# Shaping a minibinder against a Streptomyces PIN domain

A glycine set in a strand, with no side chain to shield its backbone, marked this site on a PIN domain-containing protein from Streptomyces. Nearby lay a leucine, an arginine and several acidic residues.

Target: MWRPFVGTTDRPDSVYLDTNCFVDWAQGTHCHREAESMLRAGRAGHVRLFTSTLTLAEARGTSASEHRLRIRTLLQEPYITLVDVTRRVGLLANDLTADRPKIKGADAVHLACACFAGAEVFMTRNFRDFSPGDTYKGVLLRTPFEFGGEGIFPESDIG

Starting 65-residue minibinder: MSEEEKKMLKEFLEHALKIAEPVKDEVPPEKAAEFMVEAFRRGKDVYSSLLIFLKLIKKYKAENR

The two are predicted to dock like this:
Amino acid sequence: MWRPFVGTTDRPDSVYLDTNCFVDWAQGTHCHREAESMLRAGRAGHVRLFTSTLTLAEARGTSASEHRLRIRTLLQEPYITLVDVTRRVGLLANDLTADRPKIKGADAVHLACACFAGAEVFMTRNFRDFSPGDTYKGVLLRTPFEFGGEGIFPESDIG
Amino acid sequence: MSEEEKKMLKEFLEHALKIAEPVKDEVPPEKAAEFMVEAFRRGKDVYSSLLIFLKLIKKYKAENR
Repeated sequence: MWRPFVGTTDRPDSVYLDTNCFVDWAQGTHCHREAESMLRAGRAGHVRLFTSTLTLAEARGTSASEHRLRIRTLLQEPYITLVDVTRRVGLLANDLTADRPKIKGADAVHLACACFAGAEVFMTRNFRDFSPGDTYKGVLLRTPFEFGGEGIFPESDIG
Repeated sequence: MSEEEKKMLKEFLEHALKIAEPVKDEVPPEKAAEFMVEAFRRGKDVYSSLLIFLKLIKKYKAENR
């Protein structure tokens, strides 16, 4: 059987996770499988994971305080880098909204943080405001996905 | 090529051209075109193809700077 050494897709070098990724992970809802896959890959050192200090502020989670605690504890892990929301982040977020009016407020701040981190991918399930497939400053906007995404290709055990 | 594959190719190319334009002075158009063909062939959907394309562009820039 031919096993291409390049068969892998969906293996970014870095991913910025928005707040919903962490909430979904903690609650087991929506994109929780994709979020968990990405977190596992980050913990294993296969991908650099980013989010921001805005995520700390937004991740109120659910009515259950245990989910909030899980998220706050997770965000202390060394394999997740939190980008600070600085004045320059704020200025870039303002420029982002001027250029793309649907991306505003907290969404613009998250994307600005991803740009400052140099993230390859910005992962979000917010399809109403973000346009998946678009790129901003080298950051690919994308719907939630599993790291490696091709478990049936070269690292696959179907064989 | 199926109608779905044609639609995916069109969507991929629309995004890929936007990626290539800002870097055209660093990545010649013929190289960008080669990378688009390779990325679309290797990807399993529009998004994975775009990621591969971005990686090819970045690698070329790093190697030819």

Every structure and outcome here was computed, and none was measured. Each variant carried swaps in the binder and was compared with the running best, initially the starting design.

## 1. Ser48Thr + Leu50Ala

On binder helix 3, Ser48 grazed target Thr9, Asp10 and Arg142, while Leu50 rested against target Gly133 and Leu140. The variant was far inferior by the score, with no reliable placement on the target. Lost leucine packing may have contributed, but the swaps were not separated.

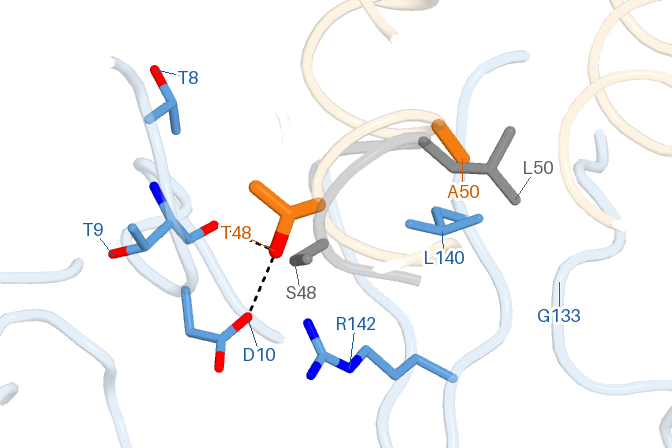
Ser48Thr + Leu50Ala near Asp10, Gly133 and Leu140, with old side chains gray, new ones orange and target residues blue. These views use one predicted model apiece and draw its polar contacts as dashes; some don't hold up in repeat predictions, and the text doesn't count them.

## 2. Arg42Lys + Tyr47Ile + Lys55Tyr

Arg42, on helix 2, brushed target Val6, Thr8 and Thr9. On helix 3, Tyr47 covered target Pro132, Gly133 and Arg142, while Lys55 formed salt bridges with target Asp13 and Glu120. By the score, this combination was far inferior. Its position was uncertain, and no single swap could be blamed.

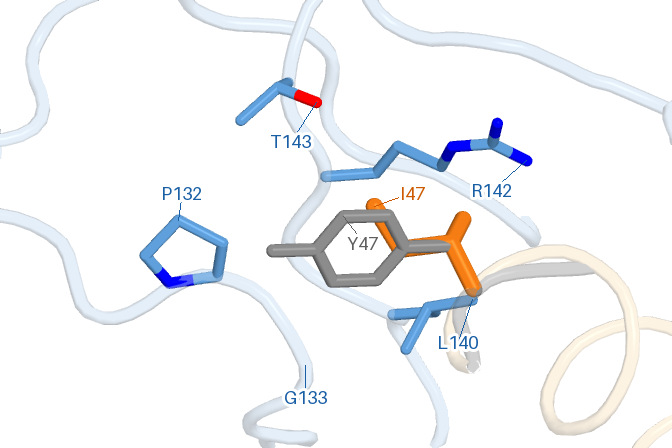
Tyr47Ile with target Pro132, Gly133 and Arg142.

## 3. Tyr47Asn + Ile52Val

Tyr47 still lay across those three target residues, and Ile52, also on helix 3, touched target Thr9. The pair proved superior and became the running best. Asn47 retained only the Arg142 contact, and Val52 scarcely reached Thr9. Smaller side chains may have let the helix settle, though neither swap was isolated.

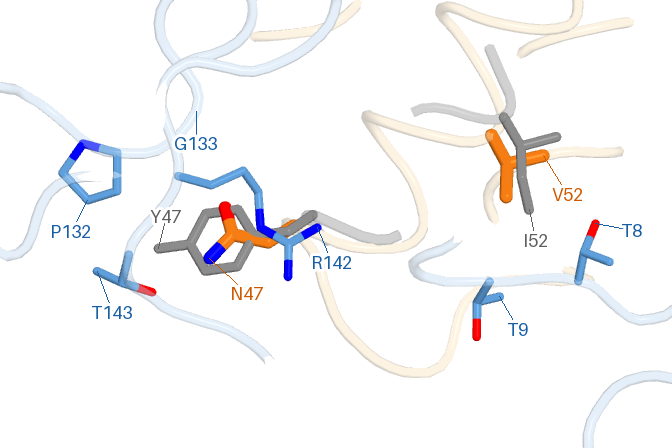
Tyr47Asn + Ile52Val with target Thr9, Pro132 and Arg142.

## 4. Ile19Leu

Ile19, on helix 1, leaned on target Thr135. Its isomer was far inferior by the score, and no dependable binding arrangement emerged. Both residues are hydrophobic, so the position of the branch probably mattered.

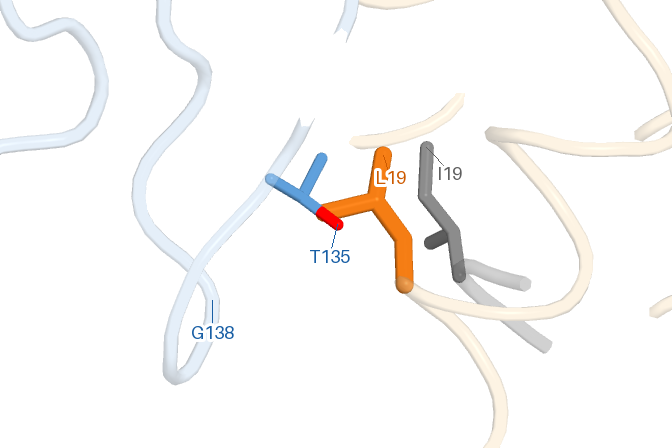
Ile19Leu with target Thr135 and Gly138.

## 5. Leu50Arg

Leu50 contacted target Gly133 and Leu140. The score rated arginine far inferior, and the binder could not be placed with confidence. A long, charged side chain probably suited this nonpolar patch poorly.

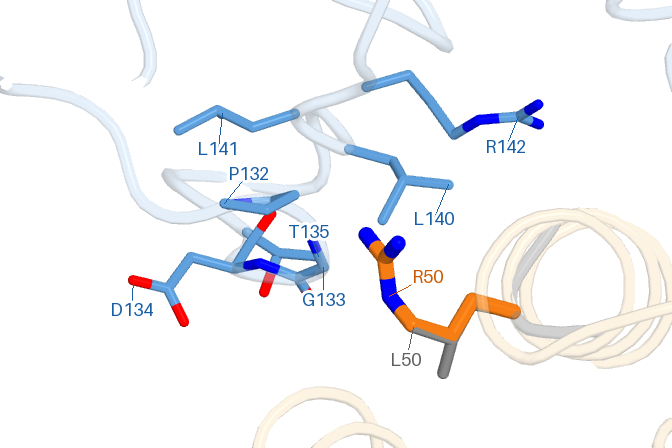
Leu50Arg with target Gly133 and Leu140.

## 6. Arg42Tyr + Leu50Phe

Arg42 skimmed the target around Phe5, and Leu50 sat on target Gly133 and Leu140. The aromatic pair was far inferior, without a trustworthy docking position. Either ring might have been too bulky.

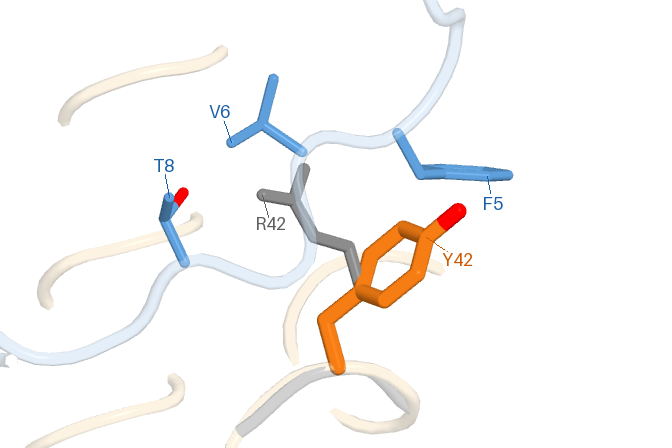
Arg42Tyr with target Phe5, Val6 and Thr8.

## 7. Leu51Gly + Lys55Glu

Leu51, on helix 3, nestled among target Asp10, Pro12, Glu120 and Leu140, while Lys55 paired with target Asp13 and Glu120. This variant came out far inferior by the score, its placement unresolved. Glycine removes packing and destabilizes helices, and glutamate would face like charges, so either could have been responsible.

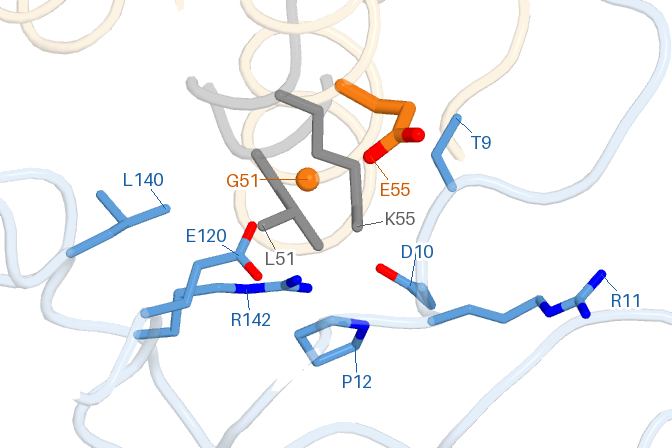
Leu51Gly + Lys55Glu with target Asp10, Pro12 and Glu120.

## 8. Lys55Gln

Besides its salt bridges, Lys55 touched target Pro12 and hydrogen-bonded to the target's Arg11 backbone. Glutamine was superior by the score and was carried forward. It gave up the salt bridges but kept the backbone bond and hydrogen-bonded to target Glu120. Well-placed hydrogen bonds apparently served here without a positive charge.

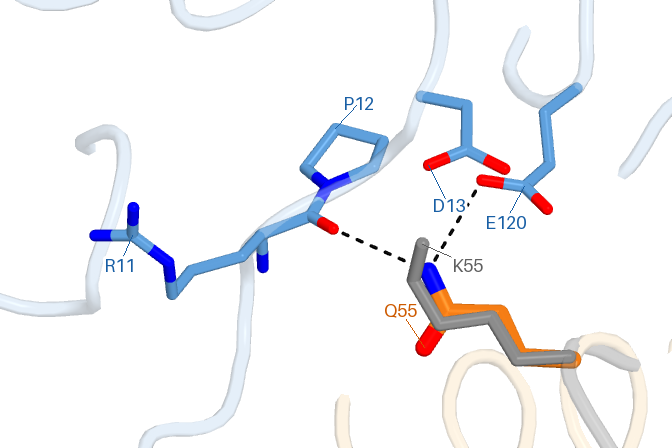
Lys55Gln with target Arg11, Asp13 and Glu120.

## 9. Ile19Leu

Ile19 still met target Thr135 in the new running best. Leucine was again far inferior, although it preserved that contact. Binder Arg42 gained packing on target Phe5, while binder Asn47 lost a backbone hydrogen bond with target Arg142. The altered branching may have nudged the wider interface.

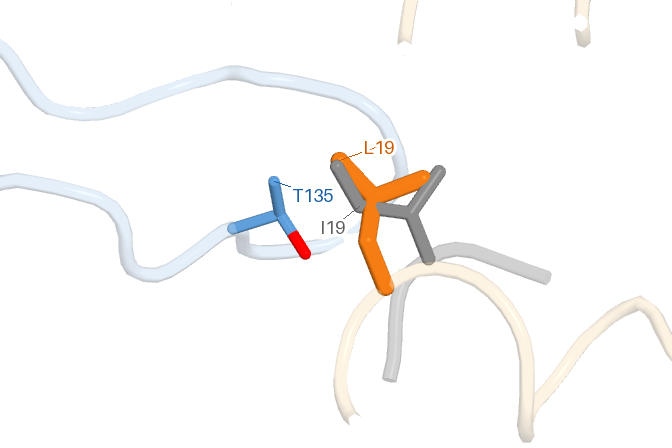
Ile19Leu with target Thr135.

## 10. Ile19Leu + Arg41Lys

Ile19 touched target Thr135, whereas Arg41, on helix 2, had no lasting target contact. By the score, the pair was far inferior. Leu19 still reached Thr135 and Lys41 remained free, but the Asn47 backbone bond disappeared, as did binder Val52's packing on target Thr9. Ile19Leu alone had been similarly costly, making it the likely cause.

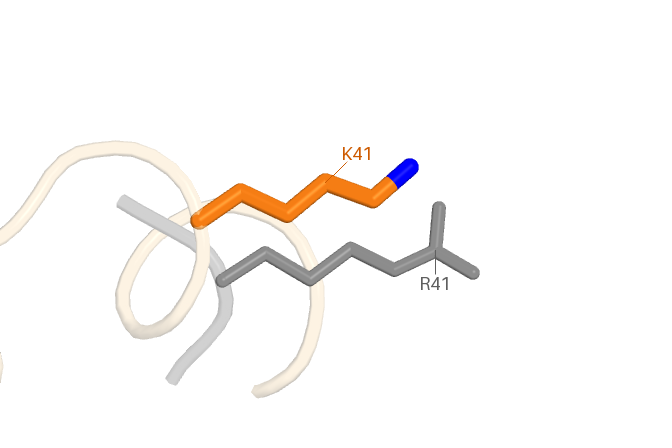
Arg41Lys, with no target residue close enough to draw.

## 11. Leu50Ala

Leu50 spanned target Gly133 and Leu140. Alanine was inferior by the score. It held Leu140 but lost Gly133, and a new salt bridge between binder Lys18 and target Asp134 did not compensate. A methyl group seemed too small to cover the patch.

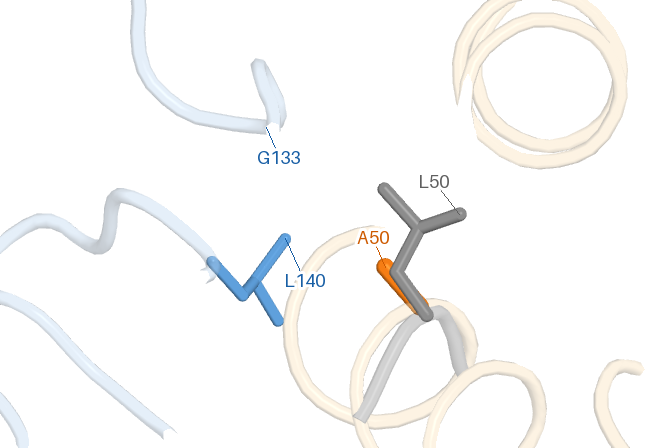
Leu50Ala with target Gly133 and Leu140.

## 12. Met8Arg + Leu56Ala + Lys59Arg

Neither Met8 on helix 1 nor Leu56 and Lys59 on helix 3 touched the target consistently. The trio was superior by the score and became the running best. The replacements made no steady contacts either, but binder Ser48 gained a hydrogen bond to target Asp10. The effect was presumably indirect and could not be assigned to one swap.

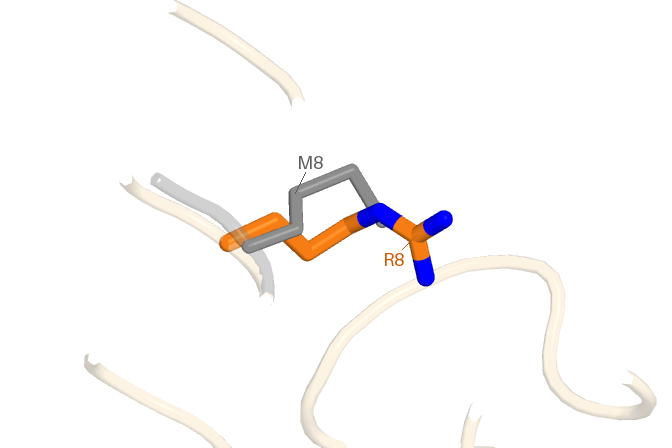
Met8Arg, with no target residue close enough to draw.

## 13. Lys44Ile

Lys44, in a binder loop, formed a salt bridge with target Asp10. Isoleucine proved far inferior and left the binding position in doubt. A hydrocarbon side chain cannot pair with aspartate, which probably explained the loss.

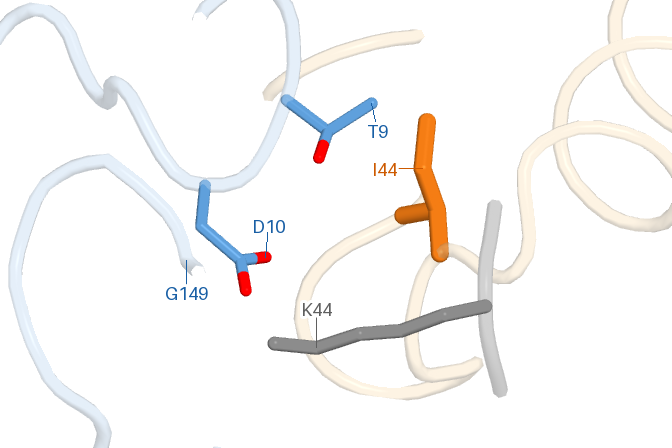
Lys44Ile with target Thr9 and Asp10.

## 14. Leu17Lys + Arg41Lys

Leu17, on helix 1, lacked steady target contacts, while Arg41 now lay against target Phe5. The variant was comparable by the score, so the running best stayed. Neither lysine engaged the target, suggesting that Arg41's contact was dispensable.

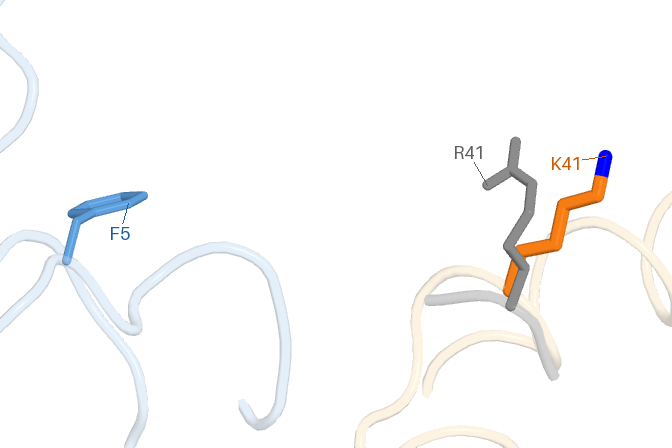
Arg41Lys with target Phe5.

## 15. Leu17Lys + Asn47Tyr

Leu17 had no target partner, while Asn47 touched target Arg142 and hydrogen-bonded to target Thr143. The score judged this pair far inferior. The binder shifted, neither new residue held a contact, and binder Ile19, Ser48 and Leu51 lost target Thr135, Asp10 and Leu140, respectively. Since Leu17Lys had been tolerated in the previous variant, the bulky tyrosine was the likelier cause.

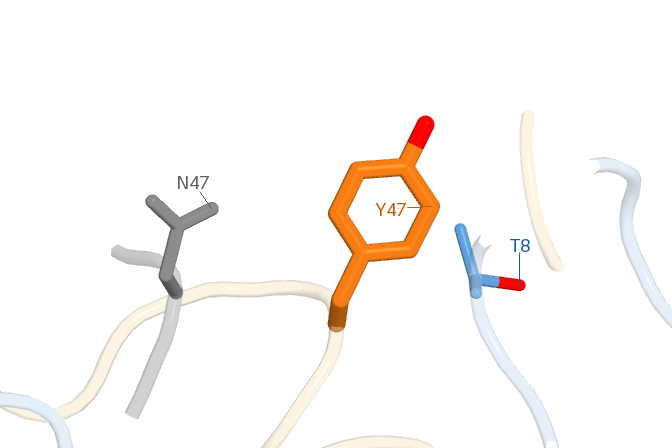
Asn47Tyr with target Thr8.

## 16. Ser48Asp + Leu50Val

Ser48 hydrogen-bonded to target Asp10 and Arg142, and Leu50 covered target Gly133 and Leu140. The result was far inferior by the score, with no convincing arrangement. Aspartate might have repelled Asp10, or valine might have been too short.

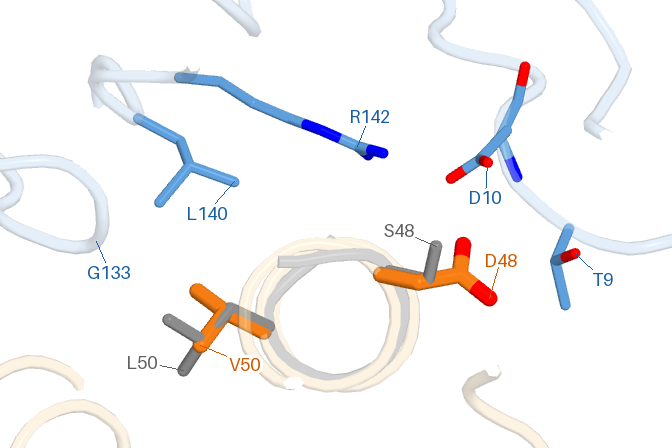
Ser48Asp + Leu50Val with target Asp10, Leu140 and Arg142.

## 17. Arg42Tyr + Asn47His

Arg42 rested on target Phe5, and Asn47 engaged target Arg142 and Thr143. These swaps were far inferior together, and docking was uncertain. Histidine may have disrupted the Thr143 bond, but Arg42Tyr was never tested alone.

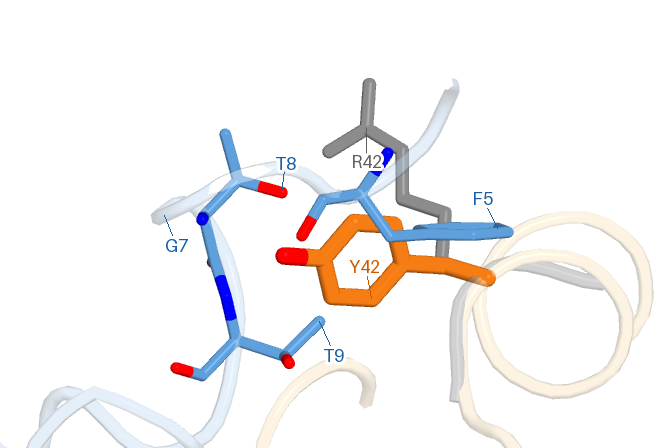
Arg42Tyr with target Phe5, Thr8 and Thr9.

## 18. Arg42Lys + Ser48Lys + Leu51Tyr

Arg42 touched target Phe5, Ser48 linked target Asp10 and Arg142, and Leu51 sat among target Asp10, Pro12, Glu120 and Leu140. By the score, the variant was far inferior. No credible placement emerged, perhaps because larger residues at 48 and 51 crowded the interface.

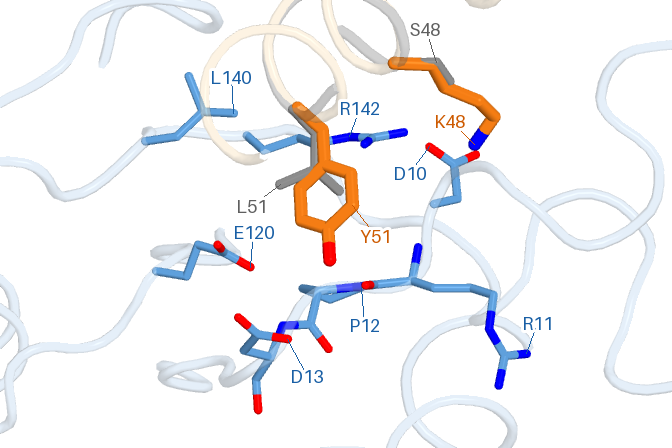
Leu51Tyr + Ser48Lys with target Asp10, Pro12 and Arg142.

## The overall best design

Variant 12 was the overall best, carrying Met8Arg + Tyr47Asn + Ile52Val + Lys55Gln + Leu56Ala + Lys59Arg. It was far superior to the start by the score, with a confidently predicted interface.

Final sequence: MSEEEKKRLKEFLEHALKIAEPVKDEVPPEKAAEFMVEAFRRGKDVNSSLLVFLQAIKRYKAENR

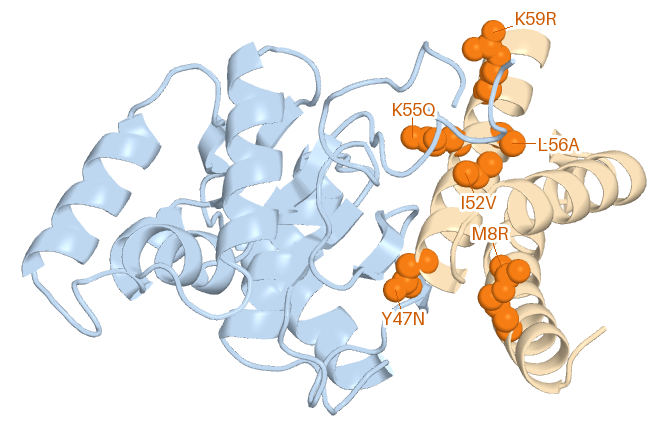
The final complex, with the target pale blue, the binder pale orange and side chains differing from the start as orange spheres.

## What this target wants

The predictions favored an interface carried mainly by binder helix 3, with Leu50 covering target Gly133 and Leu140 and Leu51 beside target Pro12. Around these leucines, they favored neutral polar side chains: Asn47 for target Arg142 and Thr143, Ser48 for target Asp10 and Arg142, and Gln55 for target Glu120 and the Arg11 backbone.

Beyond helix 3, they favored the beta-branched Ile19 against target Thr135 and the positive Lys44 beside target Asp10. Binder His15 bonded to the target's Gly133 backbone and binder Lys58 paired with target Glu120, but neither was varied.

The predictions most clearly disfavored leucine at binder position 19, isoleucine at 44, and alanine or arginine at 50. Rings at 42, 47 or 51 and charges at 48 also fared poorly, though only in combined swaps.